# A nanobody against the molybdopterin synthase sulfur carrier subunit

A binder at this site on the Phlebotomus molybdopterin synthase sulfur carrier subunit faced mixed chemistry: a largely hydrophobic strand, with backbone groups available for hydrogen bonding, lay beside a helix bearing both charged and aromatic side chains.

Target: MSDRVQVKVLFFAKCREIAGVSSVLYCVPPRVDRHLLVDEICDKFGFGNIRENLIVAINEQYCSAEAGGVLEIKEGDEIALIPPISGG

Starting nanobody (VHH): QVQLVESGGGSVQAGGSLRLSCVASGDTFSIRTMGWFRQAPGKEREGVAALDADAIVIYYADSVKGRFTVSLDNAKNTVYLQMNSLKPEDTALYYCAANTSRKGGLYLEDNFDYWGQGTQVTVSA

A model of the two together, with the target as the first chain:
């Protein structure tokens, strides 16, 4: 019995180039600190150089400005990592 | 020091199924990721499916999504590749590989430092 849900993590632009893949399946706790989750993903996929500028979107919605670091995640959610667009 | 031994390859007609197995031995606690790559004649080797040691992150190539399933039996240090709805373009030498590198890039091929001998999969039209 596991208190984890499976989501799809999507990589765009520079993230896709570095990861070498457009998406992965990712098993996470249904309540997870946003900062910790993004750090873990960046460490696993080698996004250290672009980490501070990444935008996180869940189900095509940018993460809210709410204080907090805790994301409520459900089975089948999509989490997008979007680097800032530059030059174009 | 990790040893990887594949099995389960063979010949099958299009639409058929095969299950590949890869048993890891040696310093298996050092493994971060295990997975499957394939190389068809005249093509570069490509990643097919992989998962990390905790089975938290799972990768599938677009060409195999919905048809192939990678899984891990921790008790046997064995990774499997269930291949369903096989097509002639799946014909290739399939390698089991393990990433024990401390570098980033969990699924980058250059980080996989242990490889099996390969097992041939041939799919007839």
């Amino acid at each position: 019995m596991s208190d984890r849900v499976q989501v799809k993590v999507l990589f765009f632009a520079k993230c896709r180039e570095i990861a070498g893949v457009s998406s992965v399946l990712y098993c996470v706790p249904p309540r997870v600190d946003r900062h910790l989750l993004v750090d873990e993903i960046c460490d696993k996929f080698g996004f250290g150089n672009i980490r501070e500028n990444l935008i996180v979107a869940i189900n095509e919605q940018y993460c809210s400005a709410e204080a907090g670091g805790v994301l409520e995640i459900k089975e089948g959610d999509e989490i997008a990592l979007i680097p800032p667009i530059s030059g174009g | 020091q990790v040893q990887l031994v594949e099995s389960g390859g063979g010949s099958v007609q299009a639409g058929g199924s095969l299950r590949l197995s890869c048993v890891a031995s040696g310093d298996t606690f050092s493994i971060r990721t295990m997975g499957w790559f394939r190389q068809a004649p005249g093509k570069e080797r490509e990643g097919v499916a992989a998962l990390d040691a905790d089975a938290i992150v799972i990768y599938y190539a677009d060409s195999v999504k919905g048809r192939f399933t990678v899984s891990l039996d921790n008790a046997k240090n064995t990774v499997y590749l269930q291949m369903n709805s096989l097509k002639p373009e799946d014909t290739a030498l399939y390698y089991c590989a393990a990433n024990t590198s401390r570098k980033g890039g969990l699924y980058l091929e250059d980080n996989f430092d242990y490889w099996g001998q390969g097992t041939q999969v041939t799919v007839s039209a």

All structures and binding changes here came from computation, and none was measured. Numbering runs sequentially along each chain, without an antibody scheme.

At the start, the binder's CDR2 paired with the target strand at L25 and C27, while CDR3 lay against helix residues K44 and F45. Each mutant was made from the baseline, the best design up to that point, and compared with it.

## M34L+I56T

Incorporating M34L+I56T was predicted to boost affinity. In CDR2, I56 had packed against target Y26 and made a backbone hydrogen bond with C27. Threonine kept both, added a hydrogen bond to R4 and touched K44. Its hydroxyl on a similarly branched side chain plausibly suited this partly polar spot. CDR1 position 34 had no stable target contact in either form, though its contribution was not isolated. Both changes entered the baseline.

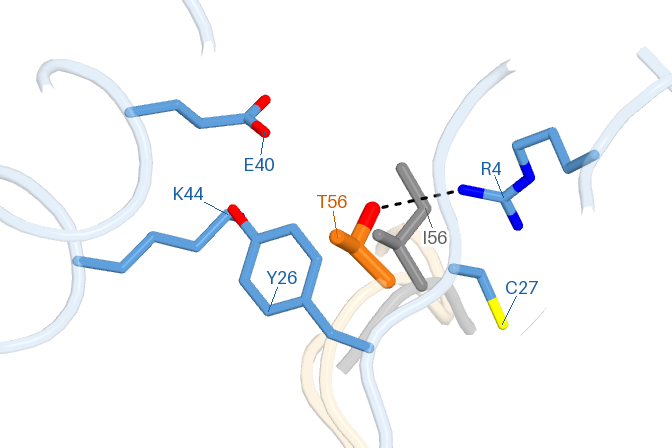
I56T among target R4, Y26, C27, E40 and K44, with the old side chain gray, the new one orange and target residues blue. Dashes in these pictures mark polar contacts in a single prediction; the discussion ignores those that don't recur across predictions.

## G104I

In silico, the G104I mutant's affinity improved over the baseline. This CDR3 glycine had only grazed target I18, whereas isoleucine packed against K44. Lysine's long hydrocarbon stem can serve as a nonpolar surface, which probably explained the gain. G104I was carried forward.

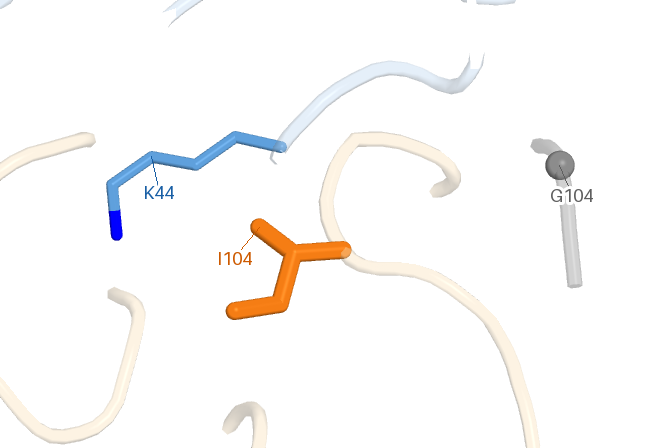
G104I beside target K44, with the old binder laid onto the new pose.

## T56S+V57I+I104G

T56S+V57I+I104G left the binder's modelled hold on the target looser. Serine kept only the backbone bond to target C27, and binder D54 and A55 lost their hydrogen bonds to R4. G104 gave up the packing on K44, while I57 touched the same residues as valine: V24, Y26, K44 and F45. Trimming positions 56 and 104 was the likely cost, and the mutant was dropped.

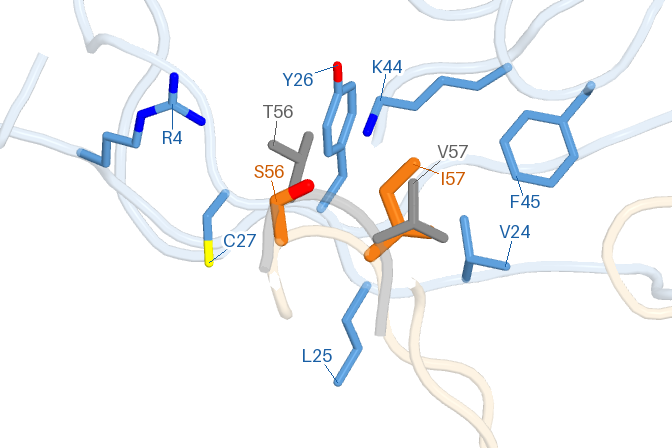
V57I and T56S with target R4, V24, L25, Y26, C27, K44 and F45.

## T56Y+Y59N+Y107F

Incorporating T56Y+Y59N+Y107F was predicted to reduce affinity sharply. No reliable complex emerged. Tyrosine may have crowded the space T56 occupied by target R4, Y26 and K44, and asparagine removed the CDR2 ring that had rested on V21. Y107, in CDR3, had only brushed V24 and F45. These effects could not be separated, and none of the changes was kept.

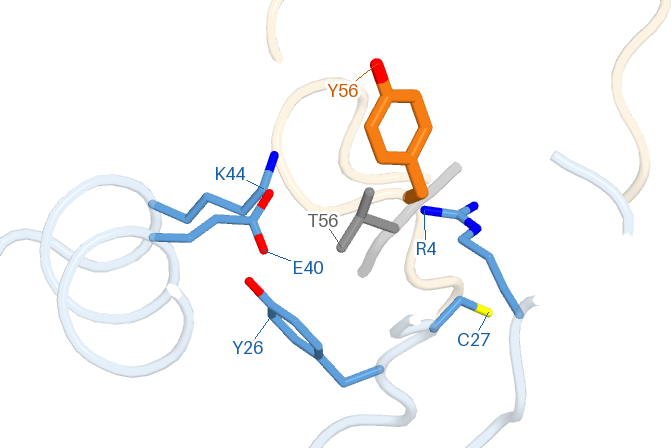
T56Y laid onto the earlier pose, near target R4, Y26, C27, E40 and K44.

## T56M

In silico, the T56M mutant's affinity fell far below the baseline's, and its placement became uncertain. Methionine lacks the hydroxyl available to target R4, but so did the starting isoleucine. Its greater length and lack of branching near the backbone therefore seemed the likelier problem. T56 stayed.

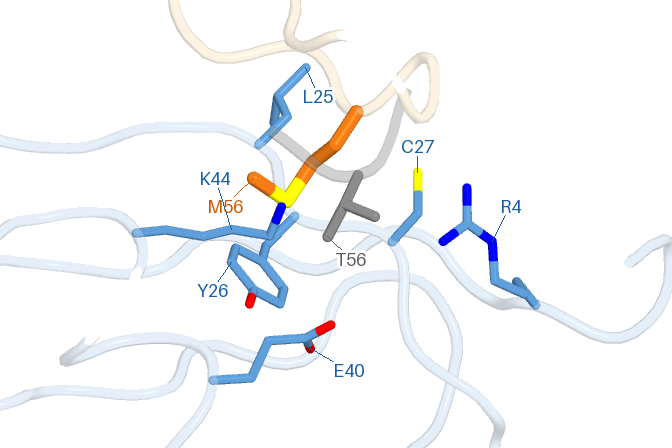
T56M laid onto the earlier pose, near target R4, L25, Y26, C27, E40 and K44.

## D52L+D54N+T56I

D52L+D54N+T56I left the predicted hold much looser, with no dependable binding geometry. Both CDR2 aspartates had formed salt bridges with target K44, which neutral replacements cannot do. Since isoleucine at 56 had been accommodated at the start, the lost charges probably mattered more. The baseline stood.

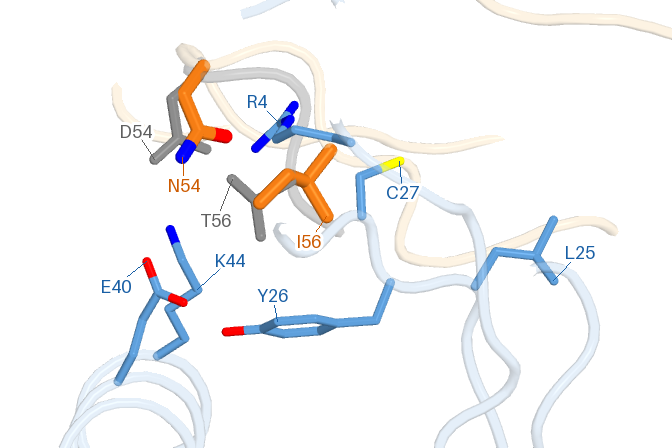
T56I and D54N laid onto the earlier pose, near target R4, L25, Y26, C27, E40 and K44.

## D54N+Y59H+I104V

Incorporating D54N+Y59H+I104V was expected to reduce affinity greatly. N54 lost the salt bridge to target K44 and the backbone hydrogen bond to R4. The shorter V104 packed on F45 instead of K44, while H59 kept V21 and added V24. Weaker engagement of K44 from both loops was a plausible cause, and the set was discarded.

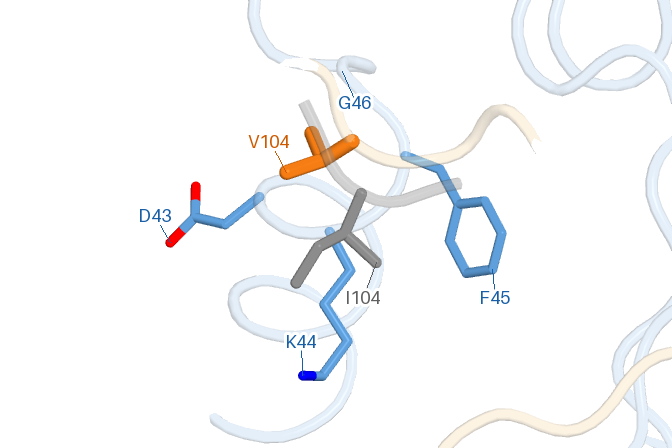
I104V beside target D43, K44, F45 and G46.

## V57K+L108V

In silico, the V57K+L108V mutant's affinity declined steeply, and it found no convincing position on the target. V57 had nestled among target V24, Y26, K44 and F45, where lysine would bring a positive charge into nonpolar surroundings next to another lysine. That seemed more damaging than shortening CDR3's L108, which had hardly touched G20. Neither change was retained.

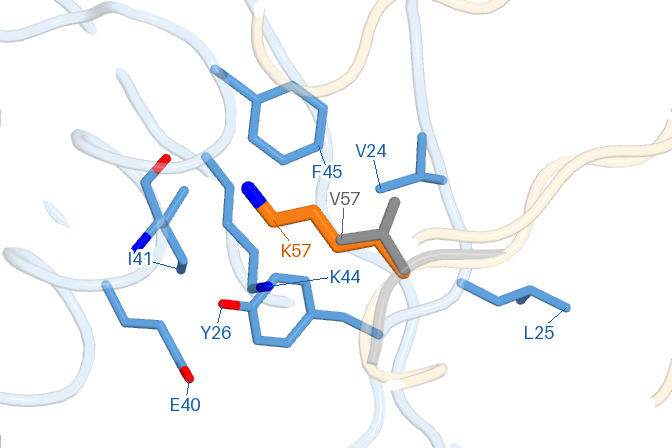
V57K laid onto the earlier pose, near target V24, L25, Y26, E40, I41, K44 and F45.

## T56W

T56W left the computed hold far looser, without a trustworthy pose. The indole was presumably too bulky for threonine's place among target R4, Y26 and K44, and may have disrupted the backbone pairing with C27. T56 again remained.

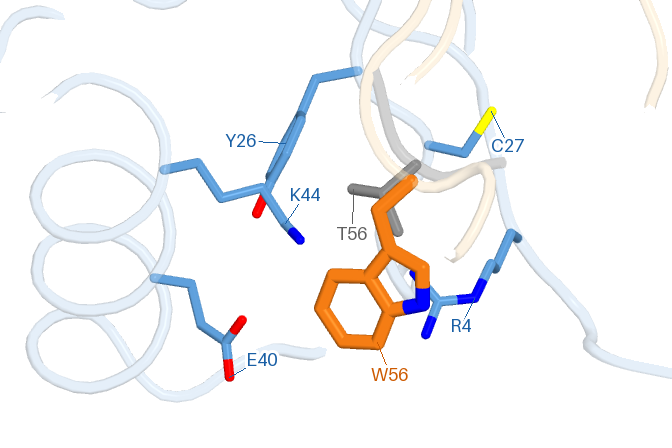
T56W with target R4, Y26, C27, E40 and K44.

## I58F+K103I+G105K

Incorporating I58F+K103I+G105K was predicted to raise affinity. In CDR2, F58 preserved the backbone bond with target L25 and added packing on C27. In CDR3, K103 had lacked a lasting contact, but isoleucine settled against F45 and G46. K105 hydrogen-bonded to the backbone of I18, where glycine had merely skimmed A19. Together these gains apparently outweighed the loss of binder D54's hydrogen bond to R4. All three changes joined the baseline.

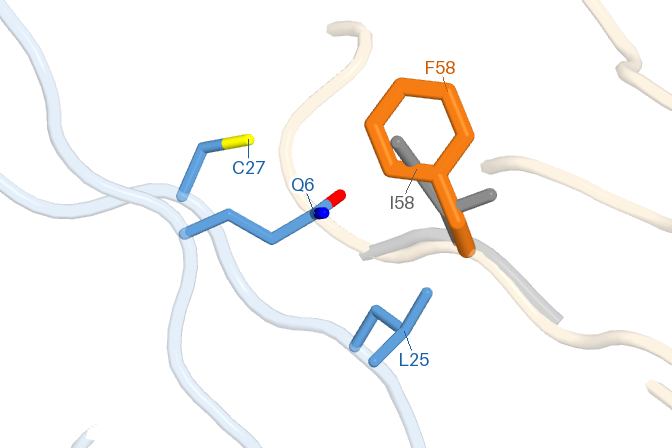
I58F beside target Q6, L25 and C27.

## I104E

In silico, the I104E mutant's affinity dropped well below the baseline's. I104 had by then packed on target K44 and F45 and made a backbone bond with K44. Glutamate only grazed them and formed no salt bridge. Its neighbors shifted too: binder I103 traded G46 for K44, and K105 touched G20 but lost its bond to I18. The position evidently favored nonpolar packing over an opposite charge, so I104 stayed.

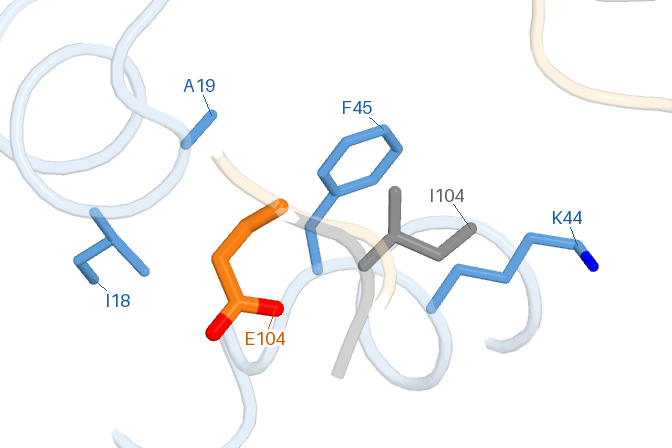
I104E with target I18, A19, K44 and F45.

## I103P

I103P left the modelled hold about as it was. Proline packed on target F45 and G46 just as isoleucine had, suggesting that the loop tolerated its rigid ring here. The baseline kept I103.

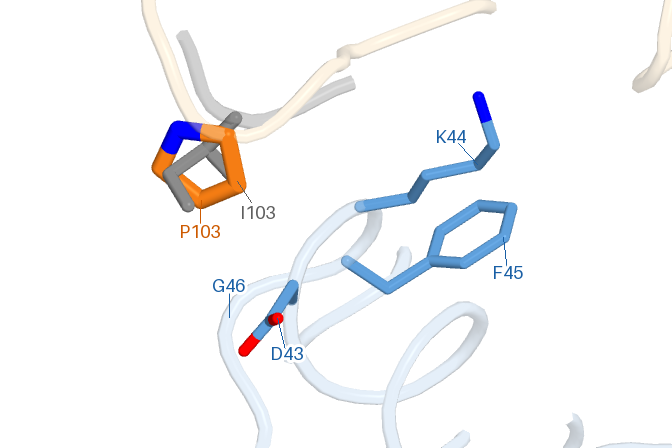
I103P beside target D43, K44, F45 and G46.

## Y107W

Incorporating Y107W was predicted to boost affinity. The contacts did not readily explain this: tyrosine had been packing on target V21, yet tryptophan made no persistent target contact. Binder Y59 gained S23, while V57 lost K44 and K105 lost its bond to I18. An indirect effect on the shape of CDR3 was possible. Y107W was carried forward.

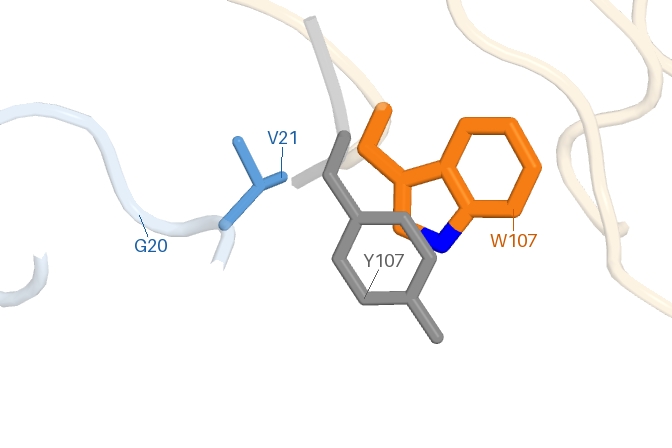
Y107W with target G20 and V21.

## D52E+F58W

In silico, the D52E+F58W mutant's affinity declined severely, and the complex could not be placed reliably. Glutamate kept the charge but may have been too long for D52's salt bridge with target K44. Tryptophan may equally have overfilled F58's place by L25 and C27. Both changes were dropped.

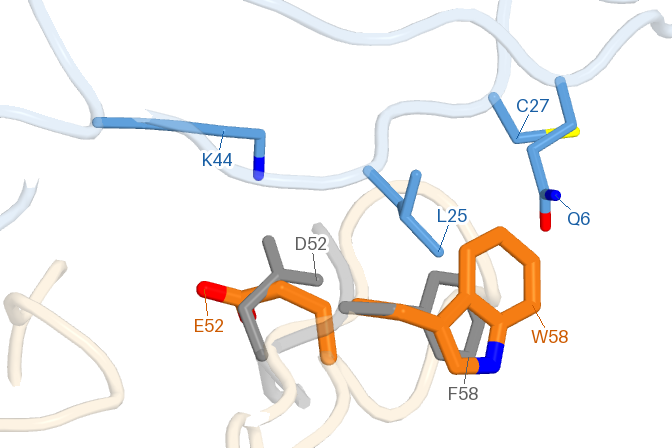
F58W and D52E with target Q6, L25, C27 and K44.

## I103T

I103T left the predicted hold essentially unchanged. Threonine maintained the packing on target F45 and G46, so this position appeared to accept several compact side chains, even a mildly polar one. I103 was retained.

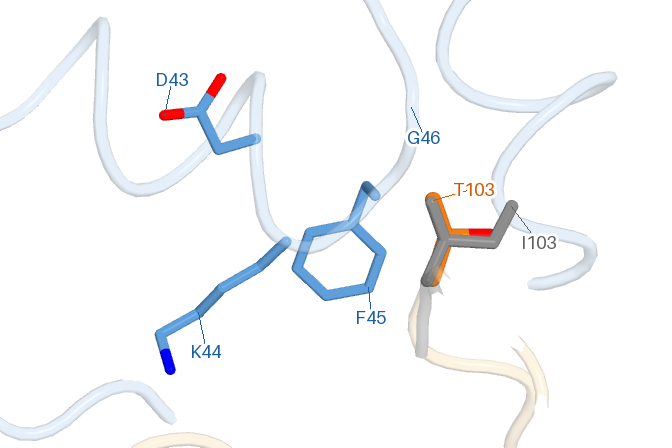
I103T beside target D43, K44, F45 and G46.

## R32H+Y59G+I103P

Incorporating R32H+Y59G+I103P was expected to reduce affinity heavily, and gave no credible pose. Histidine in CDR1 might have eased R32's repulsion with target K44, and I103P alone had been neutral. Suspicion thus fell mainly on Y59G, which removed a ring covering V21, S23 and V24 and put a flexible residue beside the strand pairing. The baseline did not change.

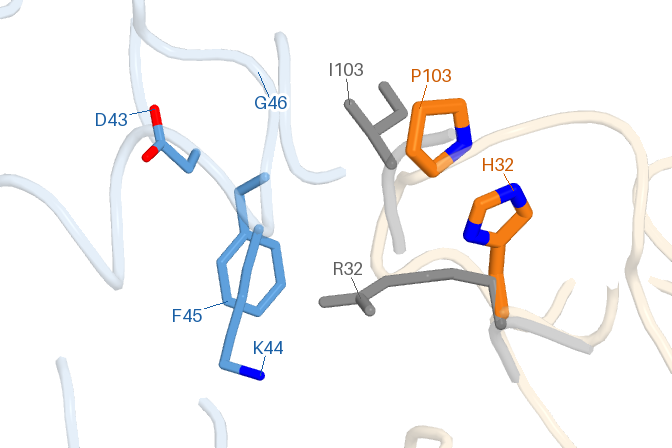
I103P and R32H laid onto the earlier pose, near target D43, K44, F45 and G46.

## F58L

In silico, the F58L mutant's affinity fell far short of the baseline's, with no well-defined complex. Losing the ring's packing on target C27 was unlikely to be the whole reason, since the original isoleucine had managed without it. Phenylalanine and isoleucine both favor strand geometry more than leucine does, which may have supported the backbone bond with L25. F58 stayed.

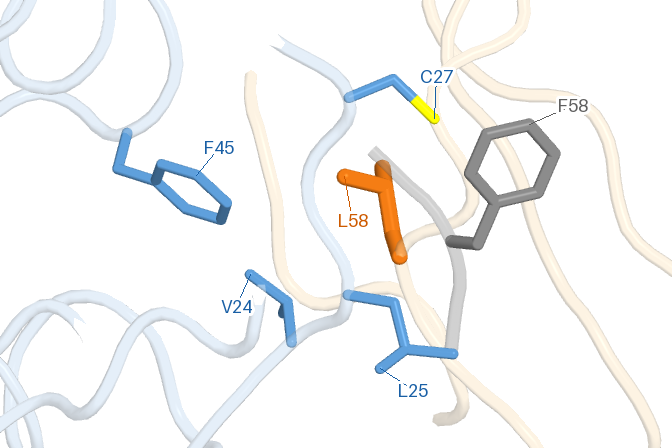
F58L laid onto the earlier pose, near target V24, L25, C27 and F45.

## T56N+V57R

T56N+V57R left the modelled hold much looser and the pose unresolved. Asparagine, though polar, lacked the branched shape with which threonine had fitted by target R4 and Y26. Arginine, like lysine earlier, put a long cation where V57 had packed on V24, Y26 and F45. Either could have been responsible, and neither was kept.

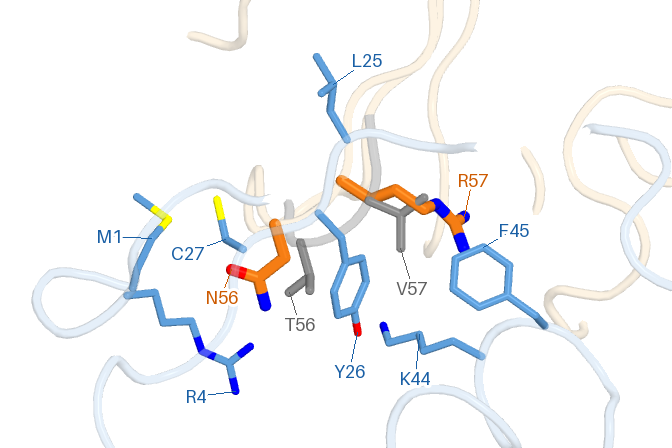
T56N and V57R with target M1, R4, L25, Y26, C27, K44 and F45.

## The resulting design

The best design carried M34L+I56T+I58F+K103I+G104I+G105K+Y107W. Its predicted binding was far better than the starting nanobody's, and its interface was modelled with confidence.

Final sequence: QVQLVESGGGSVQAGGSLRLSCVASGDTFSIRTLGWFRQAPGKEREGVAALDADATVFYYADSVKGRFTVSLDNAKNTVYLQMNSLKPEDTALYYCAANTSRIIKLWLEDNFDYWGQGTQVTVSA

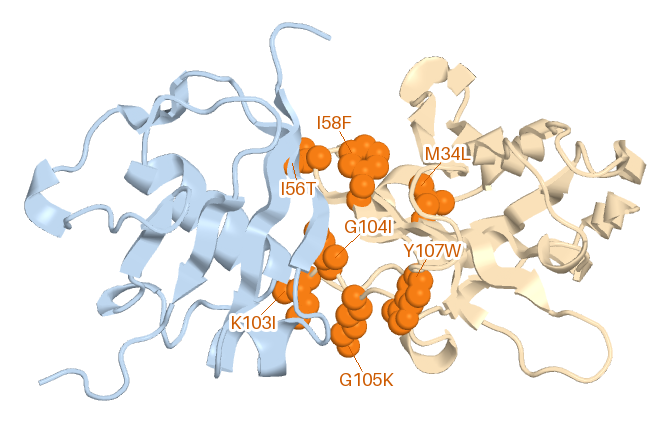
The whole final complex, with the target pale blue, the binder pale orange and side chains that differ from the start as orange spheres.

## What the predictions favored

The predictions favored a CDR2 paired backbone to backbone with target L25 and C27. Binder position 56 did best with threonine, compact and able to hydrogen-bond to R4. Position 57 suited a small hydrophobe against V24, Y26 and F45. Phenylalanine fitted at 58, with the tyrosines at 59 and 60 covering the stretch from target V21 to L25.

On the helix, target K44 was met by both charge and packing: salt bridges from binder D52 and D54, and isoleucine at 104, which also covered F45. Position 103 accepted isoleucine, proline or threonine. Tryptophan was preferred to tyrosine at 107, for unclear reasons.

The clearest things to avoid, each tested alone, were methionine or tryptophan at 56, leucine at 58 and glutamate at 104. Positive charge at 57, neutral replacements for the aspartates and removal of the ring at 59 also accompanied large predicted losses, though only in combination with other changes.